# Substitutions in a nanobody designed against a DUF3006 domain-containing protein

The target is a DUF3006 domain-containing protein from Bacillaceae.

Target sequence: MNKYRLDRFEGTFAILVHEEAGGNELPVLKERLVASAKPGDILIIDFDSMGSLKHVEILPEVKKMENA

Starting nanobody, numbered sequentially rather than by an antibody scheme: QVQLVESGGGSVQAGGSLRLSCAASGTISSINNMGWFRQAPGKEREGVAALEVGDGNSYYADSVKGRFTVSLDNAKNTVYLQMNSLKPEDTALYYCAAITAYRDSSGRPQQTAYWGQGTQVTVSA

The predicted pose of the binder on its target:
């Protein structure tokens, strides 16, 4: 299970950060994320055997991000 | 793993054109996407163009749509960024990224990014 935080959008890319401290930034095409994903969301991402993005799921938030 | 070398930057007057190159070497079969980013002093980084290597689909930020074109030369393992109708606001360090596939220690498919060093583009009014 791969957990990423959607940190920000940078033009045509979304920048994902590994939830653990010191995680690498990973650019992912915005077109490949679910349309409802927004900065602050925690995403579960599965890649297929070829390494392409297979599945994206937003983990439910317990409280709302008010100044995202 | 993957090394990226950009070239083609320079100075041009507004309305002009430049073509940037990003040559890839190393484990290039692992590259899923190639992207171009830019950053001007004091500004946030922006991803301006991307190419999906397998499908050939291209994507652009709204700020450059209709003016920039990304393309790939498979024989040279080089991605290009054709920049037309340049504006002073396009002045930035431009660098490419390769988004690559790998397997982690648990054998799960993953992605990571490799970055070039950048090439300067300066557009004067």
């Amino acid at each position: 299970m791969n957990k990423y935080r959607l940190d920000r959008f940078e033009g045509t890319f979304a920048i994902l950060v590994h939830e653990e401290a010191g995680g690498n930034e990973l650019p992912v095409l915005k077109e490949r994320l679910v349309a409802s994903a927004k900065p602050g969301d925690i995403l579960i991402i599965d890649f297929d055997s070829m390494g392409s993005l297979k599945h994206v799921e937003i983990l439910p938030e317990v409280k709302k991000m008010e100044n995202a | 793993q993957v090394q990226l070398v950009e070239s083609g930057g320079g100075s041009v007057q507004a309305g002009g054109s430049l073509r940037l190159s990003c040559a890839a070497s190393g484990t290039i079969s692992s590259i899923n996407n190639m992207g171009w980013f830019r950053q001007a002093p004091g500004k946030e980084r922006e991803g301006v163009a991307a190419l999906e290597v397998g499908d050939g689909n291209s994507y652009y930020a709204d700020s450059v749509k209709g003016r920039f074109t990304v393309s790939l030369d498979n024989a040279k393992n080089t991605v290009y960024l054709q920049m037309n109708s340049l504006k002073p606001e396009d002045t930035a360090l431009y660098y490419c990224a390769a988004i690559t596939a790998y397997r982690d220690s648990s054998g799960r498919p993953q992605q990571t990014a490799y970055w070039g060093q950048g090439t300067q583009v300066t557009v004067s009014a």

All structures and outcomes are computed rather than measured, with each substitution judged from the predicted interface.

## Step 1. Q110F

Q110F, in the binder's CDR3, is predicted to weaken binding sharply. Q110 hydrogen-bonds to target N2 and Y4, whereas the variant cannot be placed reliably on the target. A phenyl ring cannot make these bonds and adds bulk, and either could explain the loss. The starting design remains the running best.

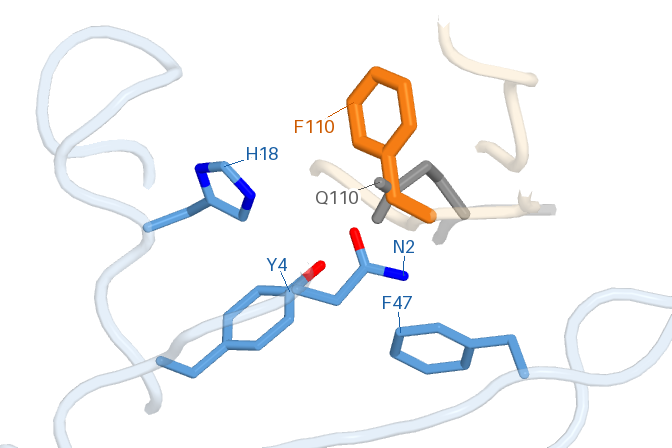
Q110F beside target N2, Y4, H18 and F47, with the old side chain in gray, the new one in orange and target residues in blue. Dashes in these pictures mark polar contacts in a single prediction; a bond that most other predictions lack is treated as absent in the text.

## Step 2. P109T

P109T, also in CDR3, leaves predicted binding about the same and is not retained. Proline rests against target F47 and D48, while threonine keeps only F47. Binder R103 also loses its hydrogen bond to the target S49 backbone, so neither lost contact appears essential.

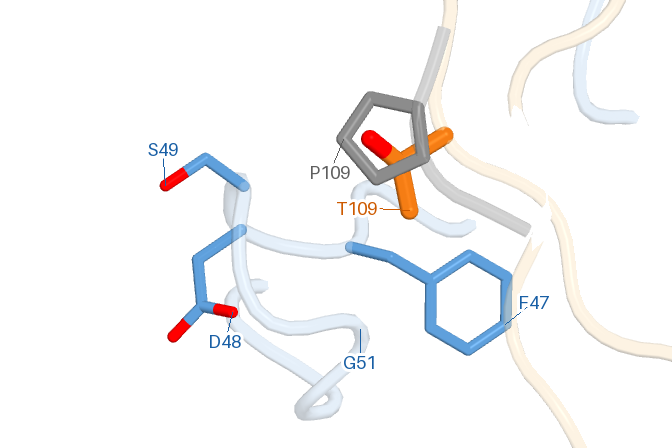
P109T near target F47, D48, S49 and G51.

## Step 3. A113K

The CDR3 substitution A113K underperforms badly in silico and is discarded. The alanine methyl group lies against target P27; with lysine, no dependable complex emerges. A long, charged side chain probably fits poorly against this nonpolar ring.

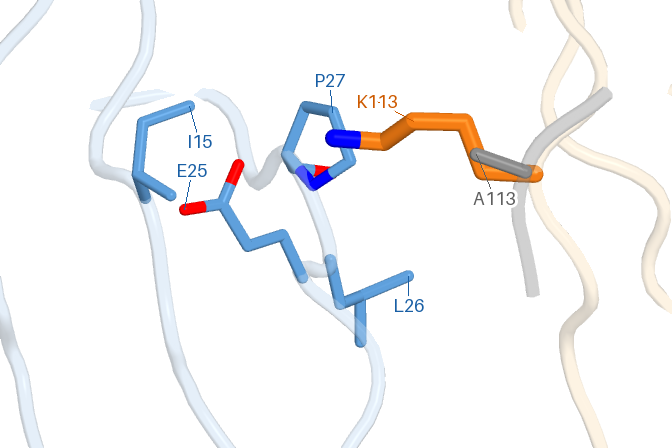
A113K laid onto the earlier design's pose, with target I15, E25, L26 and P27.

## Step 4. N32K, Y59W and I99L

Together, N32K in CDR1, Y59W in CDR2 and I99L in CDR3 are predicted to weaken binding greatly, and none is kept. In the running best, N32 hydrogen-bonds to target S52, Y59 contacts target L29 and E31 and hydrogen-bonds to target R32, and I99 grazes target F13, L26 and P27. The variant's placement is too uncertain to show which change disrupts this arrangement.

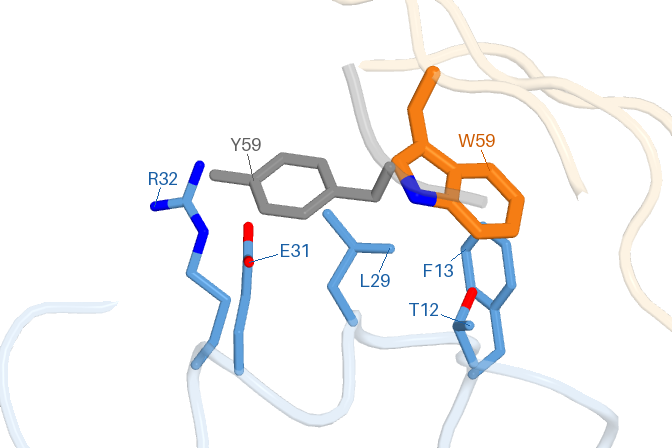
Y59W among target T12, F13, L29, E31 and R32.

## Step 5. Q111N

Q111N, in CDR3, is predicted to strengthen binding and becomes the running best. Asparagine preserves glutamine's contacts with target L26 and F47 and its hydrogen bond to the target G51 backbone, and now also packs against G51. Binder I99 gains contact with target L26, and binder P109 with target S49. Meanwhile, binder R103 loses its bond to the S49 backbone and binder A113 loosens from target P27. The shorter amide may let the loop sit more snugly while keeping its polar anchor.

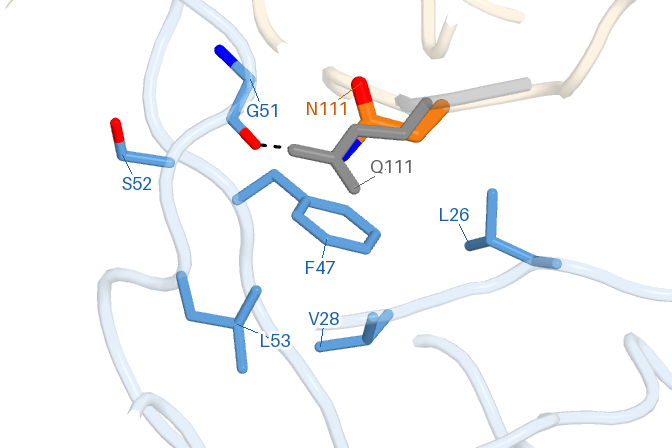
Q111N with target L26, F47, G51 and their neighbours.

## Step 6. N33T, Y59F and Q110D

The combination of N33T in CDR1, Y59F and Q110D outperforms the running best in silico, and all three are carried forward. T33, like N33, only brushes target L29. F59 keeps target L29 and E31 but, lacking the hydroxyl, gives up the hydrogen bond to target R32. D110 hydrogen-bonds to target Y4 and H18, where glutamine reached N2 and Y4.

Elsewhere, binder N32 recovers its bond to target S52 and binder A101 meets target M50, while binder I99 loses target L26 and binder P109 loses target D48 and S49. The gain cannot be assigned to any one substitution.

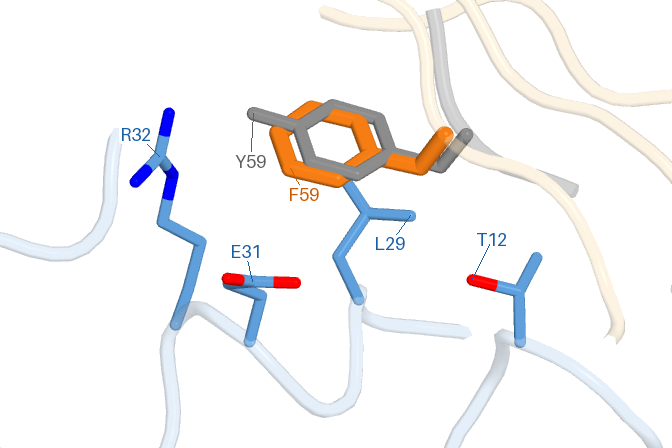
Y59F beside target T12, L29, E31 and R32.

## Step 7. N111Y

N111Y is predicted to weaken binding, so asparagine stays. Tyrosine still contacts target L26, F47 and G51 but makes no hydrogen bond to the G51 backbone. Binder N32 also loses its bonds to target S52 and the M50 backbone, and binder A101 parts from M50. The larger ring seems to unsettle the fit along this target loop.

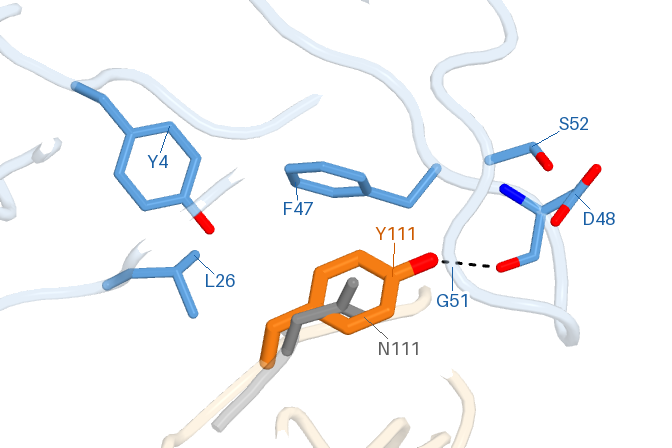
N111Y surrounded by target Y4, L26, F47, D48, G51 and S52.

## Step 8. F59I, I99N and D110G

With F59I, I99N and D110G, the design underperforms by a wide margin in silico and is set aside. I59 keeps target L29 but exchanges target E31 for T12. N99 hydrogen-bonds to the backbone of target P27, a residue that isoleucine packed against. G110 has no side chain to bond with target Y4 and H18.

Binder N32 also loses target G51 and S52, and binder G47 loses its backbone bond to target T12. New contacts, including a hydrogen bond from binder T112 to target N24, apparently do not compensate, although the individual effects remain unresolved.

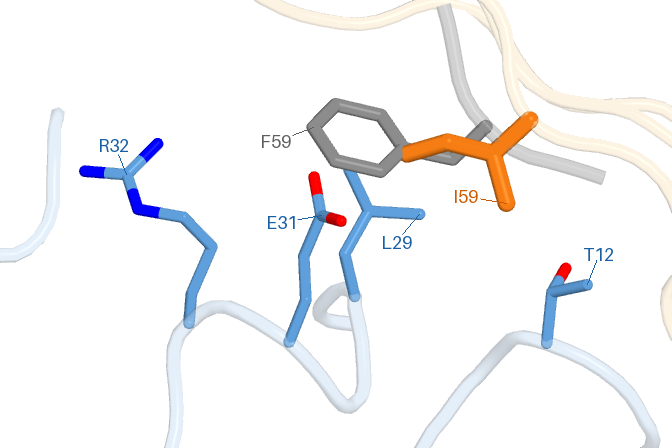
F59I near target T12, L29, E31 and R32.

## Step 9. A113V

A113V outperforms the running best in silico and replaces it. Alanine at this stage only skims target E25, L26 and P27, whereas valine packs against P27. With no other contact changing, the likely explanation is that its extra methyl groups fill a small gap beside the proline ring.

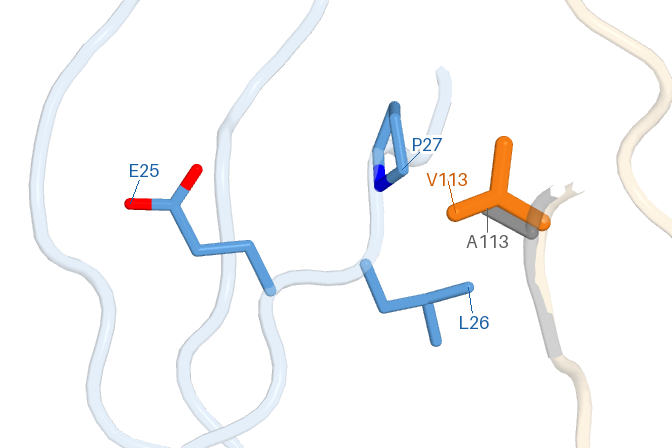
A113V facing target E25, L26 and P27.

## Step 10. N32D, G35F and F59M

Combining N32D and G35F in CDR1 with F59M is predicted to weaken binding severely, and the running best stands. Beforehand, N32 engages the target loop from M50 to S52, G35 lies at the edge of target F13, and F59 rests on target L29 and E31. The variant has no trustworthy bound model, so the effects of added charge, added bulk and a lost ring cannot be separated.

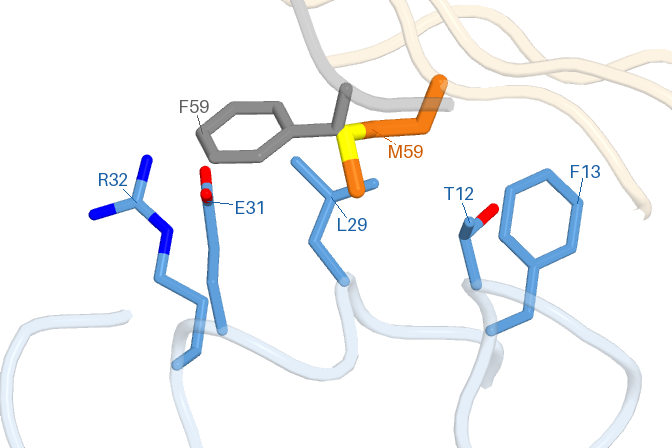
F59M with target T12, F13, L29, E31 and R32.

## Step 11. V113I

V113I underperforms in silico, and valine is retained. Both side chains pack against target P27, and the contacts do not explain the difference. Isoleucine may simply exceed the size that fits best here.

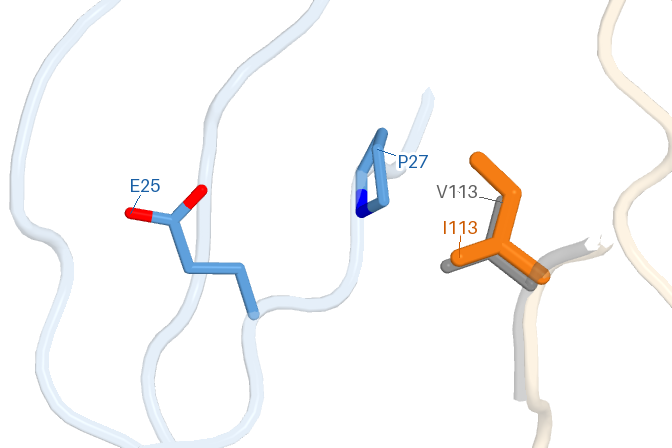
V113I beside target E25 and P27.

## Step 12. F59W

On its own, F59W is predicted to weaken binding markedly and is rejected. Phenylalanine lies against target L29 and E31, but the tryptophan variant finds no well-defined position on the target. Its fused rings are plausibly too large for this site, which may also have contributed in step 4.

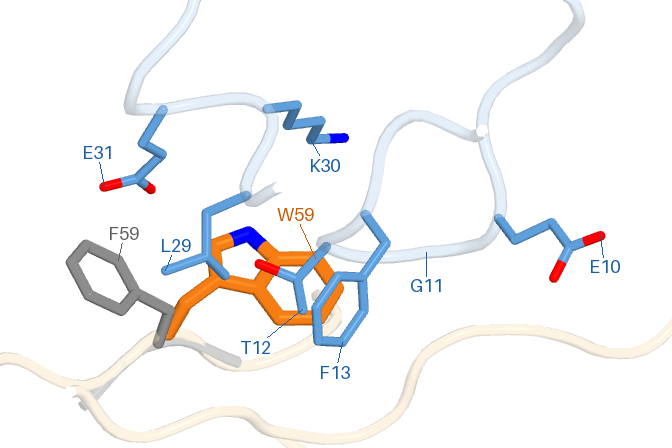
F59W laid onto the earlier design's pose, with target E10 to F13 and L29 to E31.

## Step 13. V113F

In silico, V113F heavily underperforms the running best and is dropped. Phenylalanine keeps valine's contact with target P27, but binder framework residue W115 loses its own. The added ring may crowd out this neighbour, consistent with the size limit suggested by isoleucine.

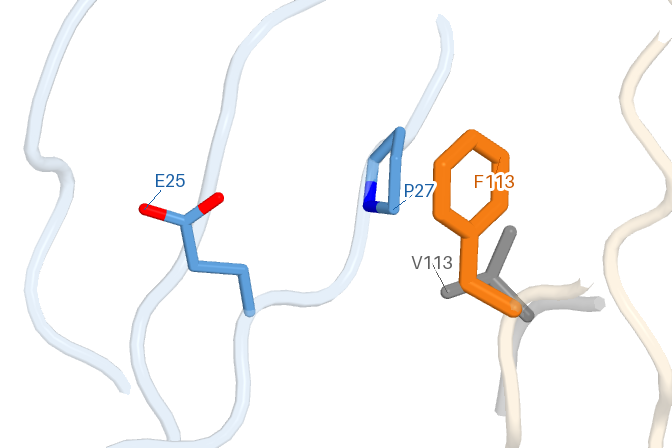
V113F next to target E25 and P27.

## Step 14. E52T

E52T, in CDR2, is predicted to weaken binding substantially, so glutamate stays. E52 packs against target L29 and forms a salt bridge with target R32, while the short, neutral threonine scarcely reaches either. Binder R45 also loses its salt bridge to target E25, and binder A50 and A101 lose target L29 and M50, respectively. Both the reach and the charge of glutamate probably matter.

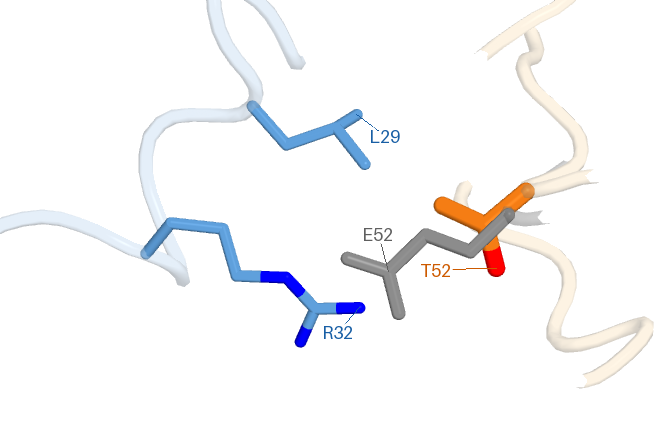
E52T opposite target L29 and R32.

## Step 15. G35N

The G35N variant underperforms strongly in silico and is not adopted. Glycine makes only marginal contact with target F13, and with asparagine the binding arrangement becomes uncertain. A side chain here may occupy space needed by target F13 or disturb the nanobody's own packing.

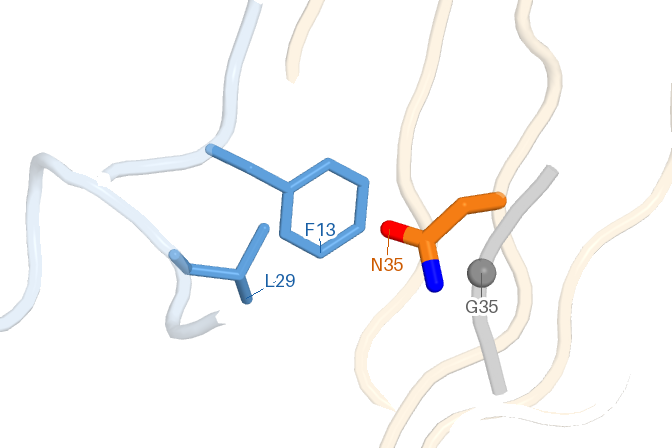
G35N near target F13 and L29.

## Step 16. G35L

G35L is predicted to weaken binding drastically, leaving glycine in place. Leucine might seem a natural partner for target F13, which glycine hardly contacts, yet it yields no reliable complex. Since polar and nonpolar replacements both fare poorly, lack of room is a likelier cause than polarity.

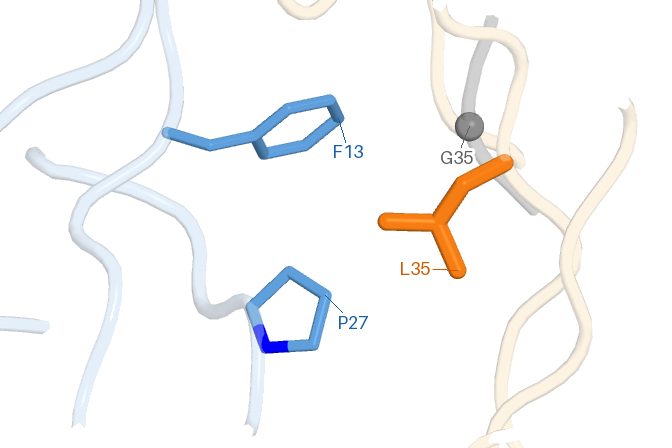
G35L near target F13 and P27.

## Step 17. F59H

F59H performs about as well as the running best in silico and does not displace it. Histidine keeps the contact with target L29 but loses the one with target E31. This suggests that a flat ring of moderate size against L29 supplies most of what the position needs.

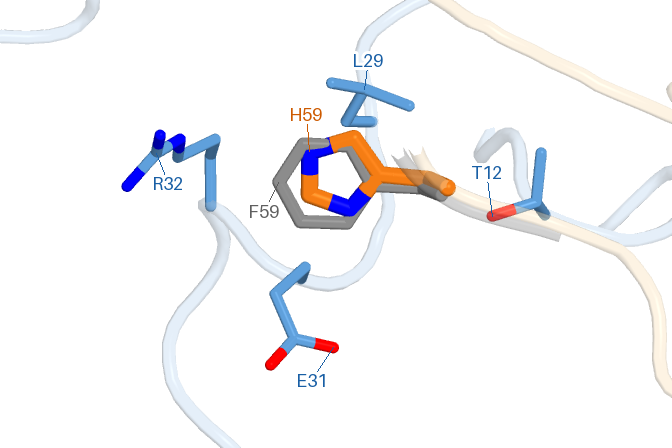
F59H alongside target T12, L29, E31 and R32.

## Step 18. N111W

With N111W, the nanobody underperforms severely in silico, and the substitution is discarded. Tryptophan contacts target L26, F47 and G51 but, like tyrosine, lacks asparagine's hydrogen bond to the G51 backbone. Binder R45, A101 and D110 also lose their respective interactions with target E25, M50 and H18. Bulk here appears to strain the wider interface.

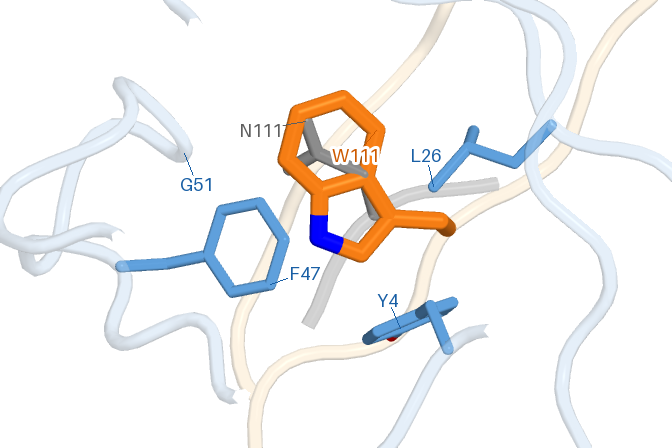
N111W among target Y4, L26, F47 and G51.

## Step 19. F59L, R108A and T112A

F59L, together with R108A and T112A in CDR3, is predicted to weaken binding greatly, and the set is not kept. In the running best, F59 contacts target L29 and E31, R108 lies against target M1, and T112 grazes target L26. The variant cannot be positioned with confidence. Losing the ring or trimming the CDR3 side chains could be responsible, but this step does not distinguish them.

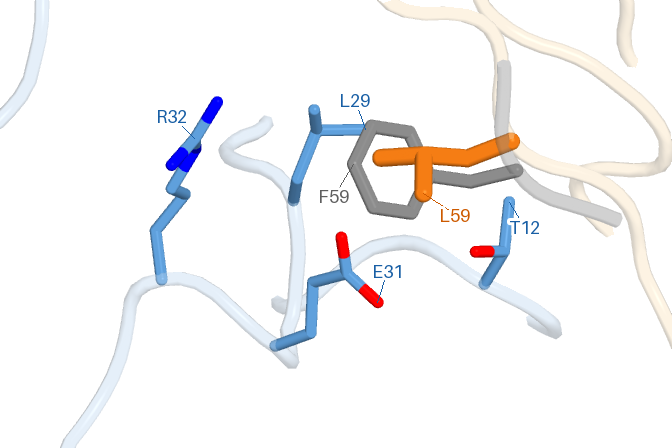
F59L with target T12, L29, E31 and R32.

## Final design and what the predictions favor

The overall best is the design from step 9, which carries N33T, Y59F, Q110D, Q111N and A113V. It far outperforms the starting nanobody in silico, and its interface is predicted with confidence.

Final sequence: QVQLVESGGGSVQAGGSLRLSCAASGTISSINTMGWFRQAPGKEREGVAALEVGDGNSFYADSVKGRFTVSLDNAKNTVYLQMNSLKPEDTALYYCAAITAYRDSSGRPDNTVYWGQGTQVTVSA

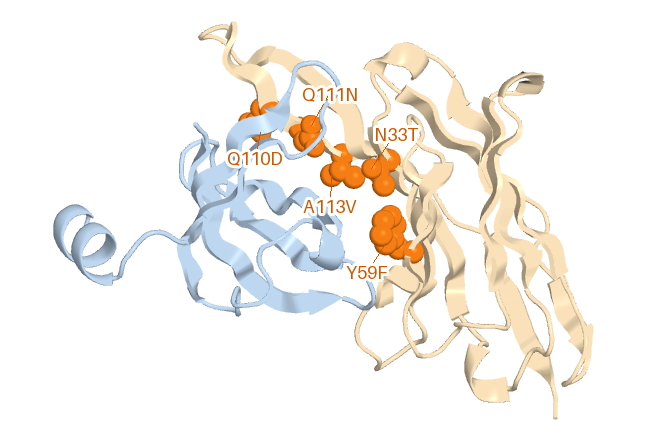
The final complex, with the target in pale blue, the binder in pale orange and side chains that differ from the start as orange spheres.

In CDR3, the predictions favor compact side chains. Binder position 111 does best with asparagine, which fits against target L26 and F47 while hydrogen-bonding to the G51 backbone. Position 113 prefers valine against target P27, over both the smaller alanine and the larger residues tried. Position 110 appears to need a hydrogen-bonding group: aspartate reaches target N2, Y4 and H18 in the final model, although its benefit is never tested alone.

In CDR1 and CDR2, the predictions favor glycine at 35 beside target F13, glutamate at 52 to pair with target R32, and a single ring such as phenylalanine or histidine at 59 against target L29. Binder N32 holds the target loop from M50 to S52, but is varied only in combination.

The framework contributes contacts that no step tests directly. Binder F37 packs against target F13 and P27, binder W115 also meets P27, binder R45 forms salt bridges with target E10 and E25, and binder G47 makes backbone hydrogen bonds with target E10 and T12.

The changes to avoid, according to the predictions, are added side chains at binder position 35, threonine at 52, tryptophan at 59, phenylalanine at 110, large aromatics at 111, and lysine or other residues larger than valine at 113.